Q: The target is TusB, a sulfurtransferase complex subunit from Paraglaciecola: MILHKLSASPFTSTSLIDCLKRAVTTDKILLTQDAIYTCQLKNAEDLLAPFAPIYCINDDLIARGIKLNQQLYQAVDYAHFVELSLTCKQVISW

The starting minibinder is: MKLISKKEAFIDLLSDFISSLKRLLEDKGKGSPKTRKAIIKMAKSFKAALKKFEELLEEEEEEEEE

Co-folded model of the target and the binder:
């Protein structure tokens, strides 16, 4: 079980697509920084659904004025990120 | 893509925290009660994460001294 950490916007980077090609459904996906704009891509939900819940850093959401309206995503704090990284075998940064 | 250690993951978290703090301080609402509350909440969240990371480091030190 791997933690995939994304930080680049899906509007400017292919990191999300690249990540989803390599991830298996038991892996954890964490959206940080501009990557949380993924939740504003309506056509991404079908691609992300098999990996649900998709974790989003709450402090990054607040900083950008974004509210999660979809059950696909779960807001987590920095302490929860540390816990996720400890429970996974490896962390991959995209 | 980059495979990173758990310590490197925490460094990435620190970098993310600094970036988010800078973004809040650059916002038009700088100095407003809403912005101040967001900064305080973010700082408290990072403090909890730092405490967990400190505990991890102490556990590793104890294992090395066995």
């Amino acid at each position: 079980m791997i933690l995939h950490k994304l930080s680049a916007s899906p509007f400017t980077s292919t990191s999300l697509i690249d990540c989803l090609k390599r991830a298996v459904t038991t892996d954890k996906i964490l959206l940080t920084q501009d990557a949380i704009y993924t939740c504003q891509l309506k056509n991404a939900e079908d691609l992300l659904a098999p990996f649900a819940p998709i974790y989003c850093i709450n402090d990054d959401l607040i900083a950008r004025g974004i509210k999660l309206n979809q059950q696909l995503y779960q807001a987590v704090d920095y302490a929860h990120f540390v816990e996720l990284s400890l429970t996974c075998k490896q962390v991959i940064s995209w | 893509m980059k495979l990173i250690s758990k310590k490197e993951a925490f460094i990435d978290l620190l970098s993310d925290f600094i970036s988010s703090l800078k973004r809040l301080l650059e916002d038009k609402g700088k100095g407003s009660p809403k912005t101040r509350k967001a900064i305080i909440k973010m700082a408290k969240s990072f403090k909890a994460a730092l405490k967990k990371f400190e505990e991890l480091l102490e556990e590793e030190e104890e294992e090395e001294e066995e």

A: All structures and binding effects here are computed, not measured.

Q: With binder mutations Phe17→Arg and Lys52→Met, is predicted binding stronger or weaker?

A: Weaker, and the binder's placement becomes uncertain. Phe17 rests against target Tyr78, while Lys52 forms a salt bridge with target Glu83. Losing either the aromatic contact or the charge pair could be responsible.

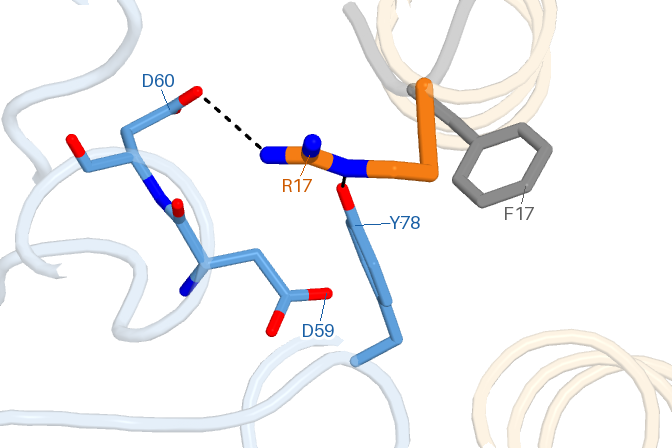
Binder Phe17→Arg near target Asp59, Asp60 and Tyr78, with the old side chain gray, the new one orange and target residues blue. Throughout, dashed lines are the polar contacts of just the one model drawn; the discussion ignores those that don't recur across predictions.

Q: Do Lys41→Ser and Ala49→Ser favor binding or disfavor it?

A: They are predicted to disfavor it, leaving no reliable pose. Lys41 only grazes target Ile62, but Ala49 sits against target Tyr78, where a hydroxyl may fit poorly.

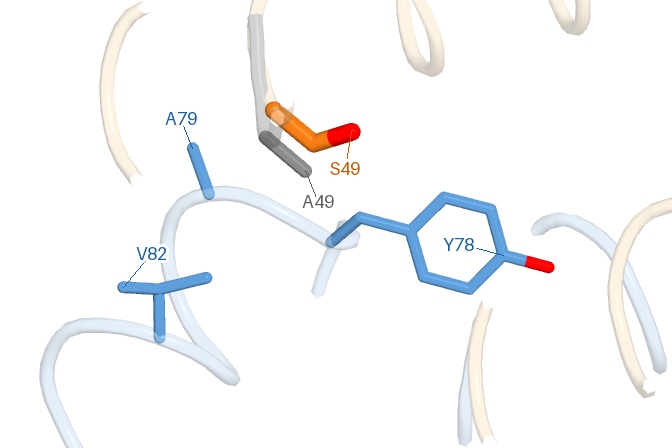
Ala49→Ser near target Tyr78, Ala79 and Val82.

Q: Do Asp12→Phe and Leu13→Ala leave binding intact?

A: No, predicted binding falls sharply, with no clear placement. In the first helix, Leu13 meets target Tyr78 and Phe81, which alanine may be too short to cover. Phe12 also removes a negative charge near target Lys5.

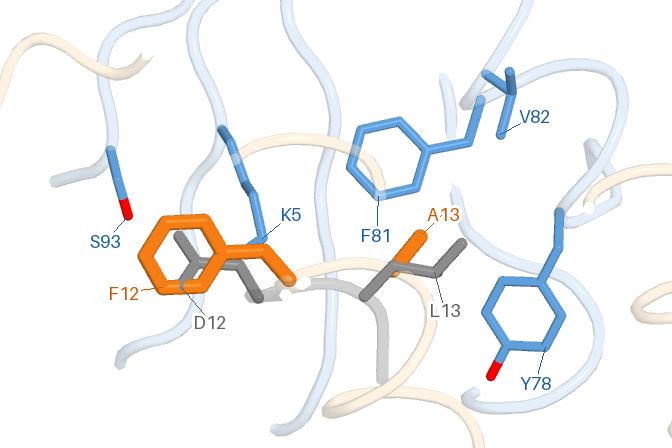
Asp12→Phe and Leu13→Ala near target Lys5, Tyr78 and Phe81.

Q: Would Leu13→Ile alone help or hurt?

A: It is predicted to hurt, and the pose becomes doubtful. Isoleucine branches closer to the backbone, which may spoil the fit against target Tyr78 and Phe81 in these surroundings.

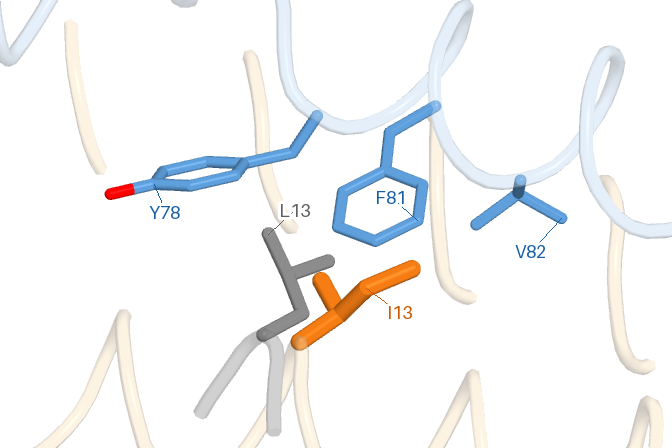
Leu13→Ile near target Tyr78, Phe81 and Val82.

Q: Would Ile4→Leu make a stronger or weaker binder?

A: Stronger, by prediction, so this design becomes the reference. Position 4 lies in the binder's strand. Leucine keeps the backbone pairing with target Val91 and the contacts with Val91 and Ser93, and adds a backbone hydrogen bond to Gln90. Its shape may let the strand settle better.

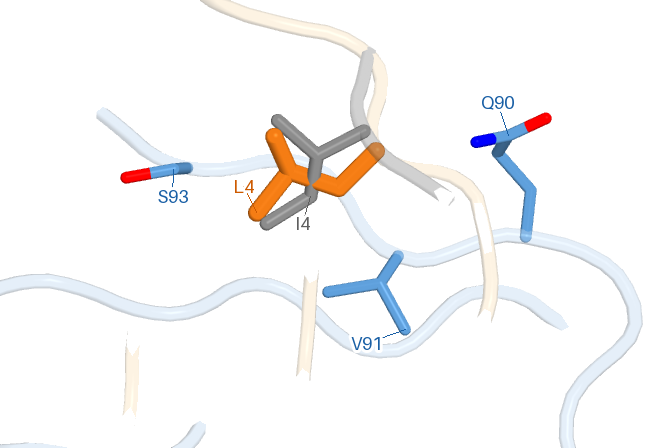
Ile4→Leu near target Gln90, Val91 and Ser93.

Q: Do Leu3→Asn and Ser45→Val favor binding?

A: They strongly disfavor it in the prediction, which finds no dependable pose. Leu3 lies against target Gln90, and Ser45, in the second helix, hydrogen-bonds to target Asp59. Valine cannot make that bond and may crowd target Tyr78, though either mutation could be to blame.

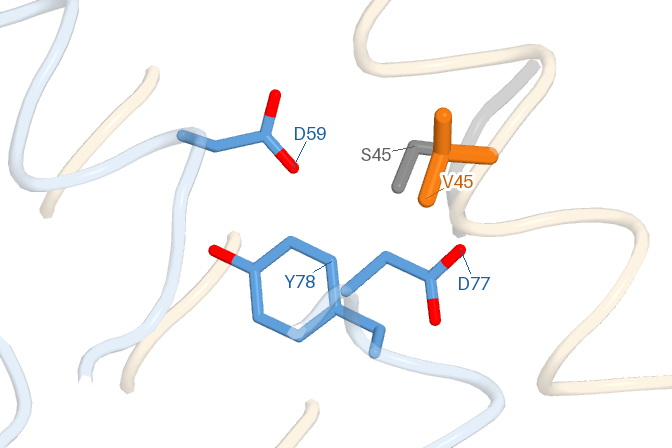
Ser45→Val near target Asp59, Asp77 and Tyr78.

Q: Does binding hold up with Leu3→Ile and Phe10→Leu?

A: No, it is predicted to weaken. Ile3 still touches target Gln90, but neighboring Leu4 loses its hydrogen bond there. Leu10 lacks the phenylalanine's contact with target Val82, probably through shorter reach.

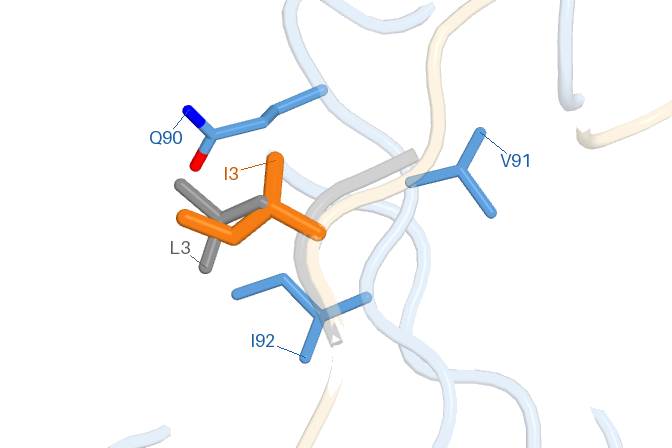
Leu3→Ile near target Gln90, Val91 and Ile92.

Q: Would Ser20→Pro and Lys41→Arg help or hurt?

A: They are expected to hurt badly, and the placement is unresolved. Ser20 hydrogen-bonds to target Gln33 and Asp60. Proline lacks the hydroxyl and disrupts helices, making it a likelier cause than the conservative swap near target Ile62.

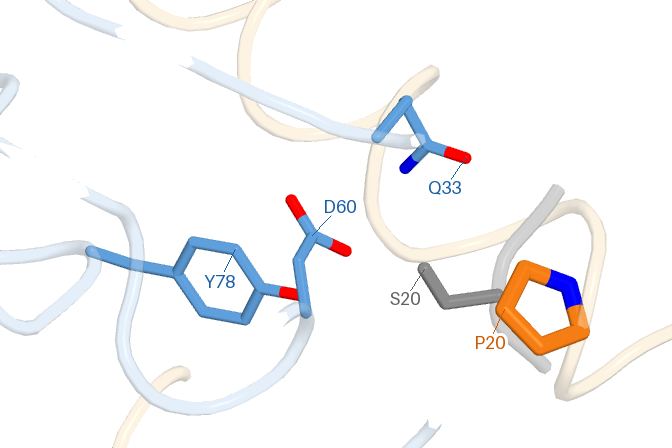
Ser20→Pro, laid onto the reference pose, near target Gln33, Asp60 and Tyr78.

Q: With Leu4→Tyr and Phe17→Asn, is the binder stronger or weaker?

A: Much weaker in the prediction, with no trustworthy pose. Tyrosine may be too bulky against target Val91 and Ser93, while asparagine offers target Tyr78 little nonpolar surface.

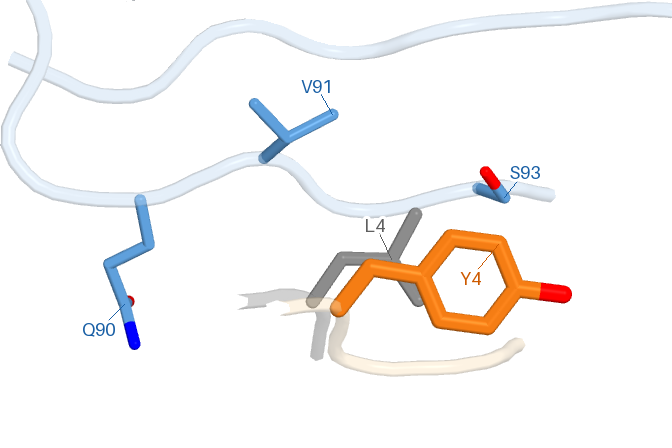
Leu4→Tyr near target Gln90, Val91 and Ser93.

Q: Do Lys2→Glu, Leu4→Ala and Ala49→Gly favor or disfavor binding?

A: They heavily disfavor predicted binding, and the complex is poorly defined. Lys2 pairs with target Ser93 through its backbone, so the charge reversal is hard to judge. The other two trim side chains touching target Val91 and Tyr78, and their effects cannot be separated.

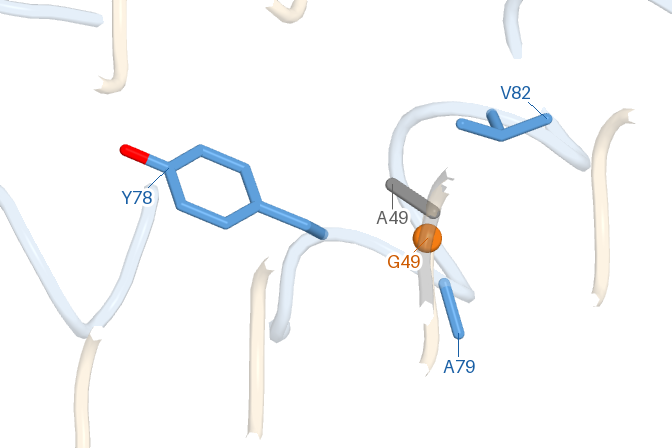
Ala49→Gly near target Tyr78, Ala79 and Val82.

Q: Do Leu4→Ile and Met42→Phe preserve binding?

A: No, the predicted loss is large and the pose unclear. Restoring isoleucine undoes an earlier gain, but the starting design tolerated it. That suggests a further cost from the rigid ring at 42, where methionine just brushes target Asp59 and Tyr78.

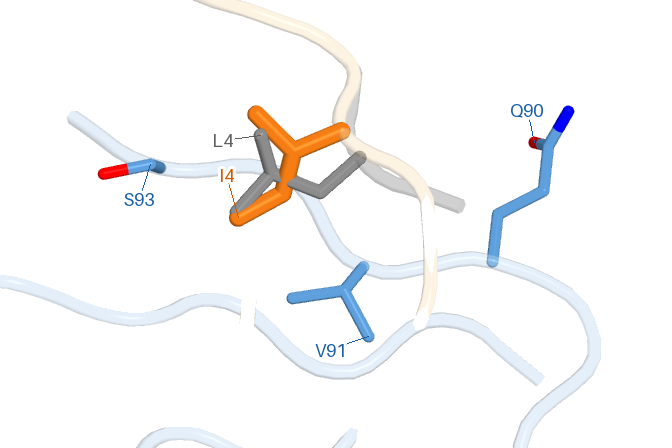
Leu4→Ile near target Gln90, Val91 and Ser93.

Q: Would Ala48→Lys and Leu56→Tyr help or hurt?

A: They are predicted to help, and both enter the reference. Ala48 hardly reaches target Ala79, whereas lysine forms a salt bridge with target Asp77. Tyr56 keeps the contact with target Leu86, and binder Met42 now settles against target Tyr78. Either mutation could supply the gain.

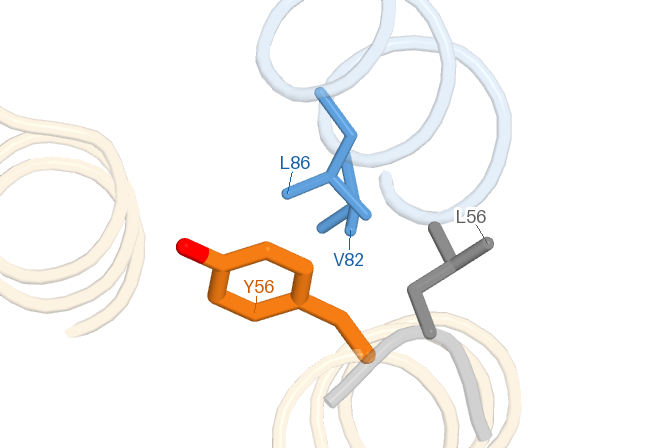
Leu56→Tyr near target Val82 and Leu86.

Q: Does Asp12→Glu give a stronger or weaker binder?

A: Neither; predicted binding is comparable, so the reference keeps aspartate. Both acids form a salt bridge with target Lys5. Glutamate adds a hydrogen bond to target Ser93, without evident benefit.

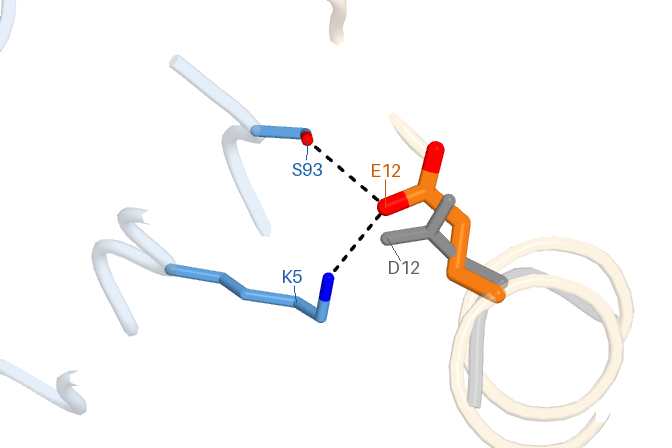
Asp12→Glu near target Lys5 and Ser93.

Q: Do Leu13→Ile and Ala49→Gly together favor or disfavor binding?

A: They favor it in the prediction, and both are kept. Ile13 touches target Val82 as well as Tyr78 and Phe81, while Gly49 only skims Tyr78. The backbones of binder Asp16 and Phe17 gain hydrogen bonds to that tyrosine, although Asp16 loses packing against target Gln33 and Ser45 its bond to target Asp59.

Both mutations appeared in poorer designs earlier. Glycine may make room for Tyr78 to shift and suit isoleucine, but the reference has also changed since then.

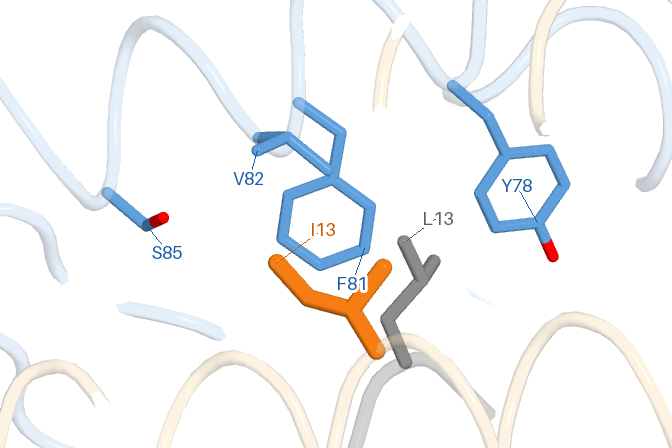
Leu13→Ile near target Tyr78, Phe81, Val82 and Ser85.

Q: Do Arg23→Ala, Phe46→Met and Glu64→Ala leave binding intact?

A: Yes, and they are predicted to improve it, giving a new reference. Binder Arg23 sits close to target Arg64, so alanine plausibly relieves repulsion. Met46 keeps the contact with target Tyr78, and binder position 64 has no lasting contact either way. Binder Asp16 and Ser20 gain packing against Tyr78, though Ser45 loses hydrogen bonds and Leu4 its contact with target Ser93. No single mutation can take the credit.

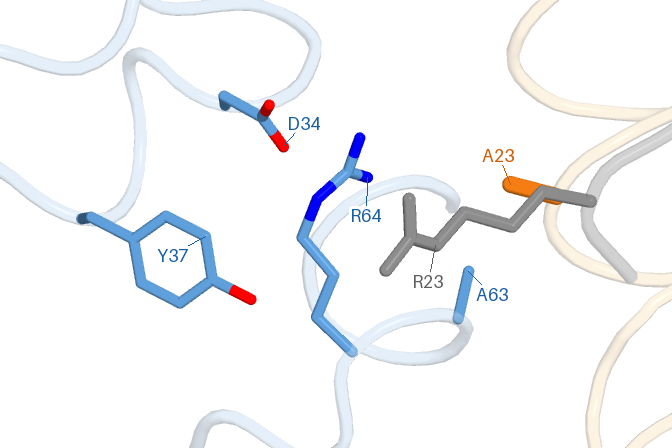
Arg23→Ala near target Ala63 and Arg64.

Q: Would Lys2→Thr and Leu24→Asn help or hurt?

A: They are predicted to hurt, so neither is kept. Thr2 retains the backbone bond to target Ser93, but polar Asn24 only grazes target Ile62 and Ala63, which leucine covers. That lost hydrophobic contact may explain it, though binder Leu3 and Asp16 also lose packing.

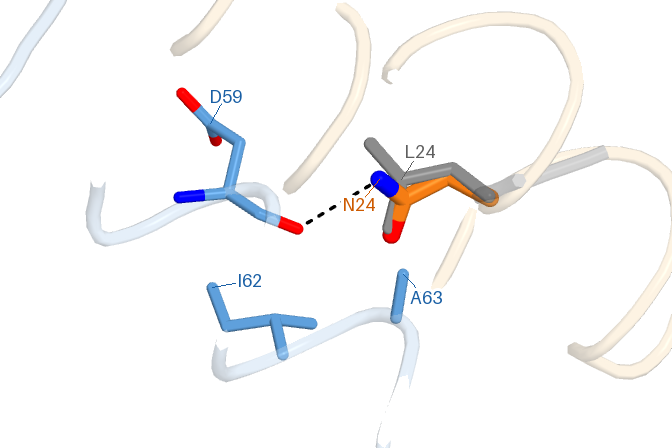
Leu24→Asn near target Asp59, Ile62 and Ala63.

Q: Which design is best overall?

A: The one carrying Ile4→Leu, Leu13→Ile, Arg23→Ala, Phe46→Met, Ala48→Lys, Ala49→Gly, Leu56→Tyr and Glu64→Ala. It is predicted to bind far better than the start, with a confidently modelled interface. Its sequence is: MKLLSKKEAFIDILSDFISSLKALLEDKGKGSPKTRKAIIKMAKSMKKGLKKFEEYLEEEEEEAEE

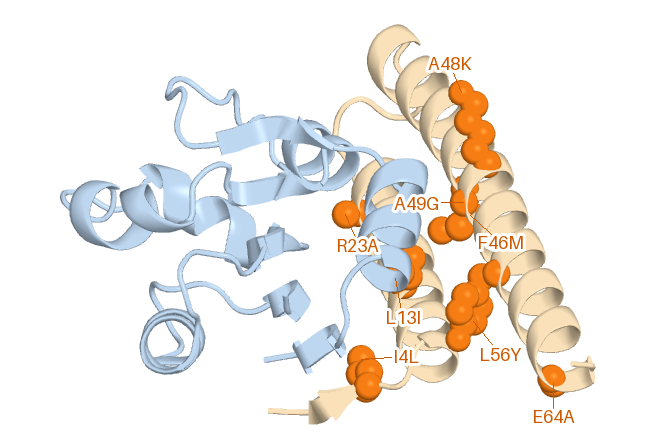
The final complex, with the target pale blue, the binder pale orange and side chains that differ from the start as orange spheres.

Q: What does this target want from a binder?

A: The predictions favor a strand paired with target Val91 and Ser93, with leucine at binder position 4, and two helices enclosing target Tyr78. Around that ring they favor hydrophobic Ile13, Phe17, Met42 and Met46, with small residues at 45 and 49; Ile13 improves matters only in the design that also brings Gly49. Binder Phe10, Leu24 and Tyr56 cover target Val82, Ile62 and Leu86, respectively.

The favored polar contacts are acids at binder positions 12 and 16 for target Lys5, Ser20 for target Gln33 and Asp60, and Lys52 for target Glu83. Lys48's salt bridge does not persist in the final model, so it seems less central.

The predictions argue against positive charge beside target Arg64, proline at binder position 20, rings at 4 or 42, and polar residues at 17 or 24. Most of these cautions come from combined mutations, so they remain inferences.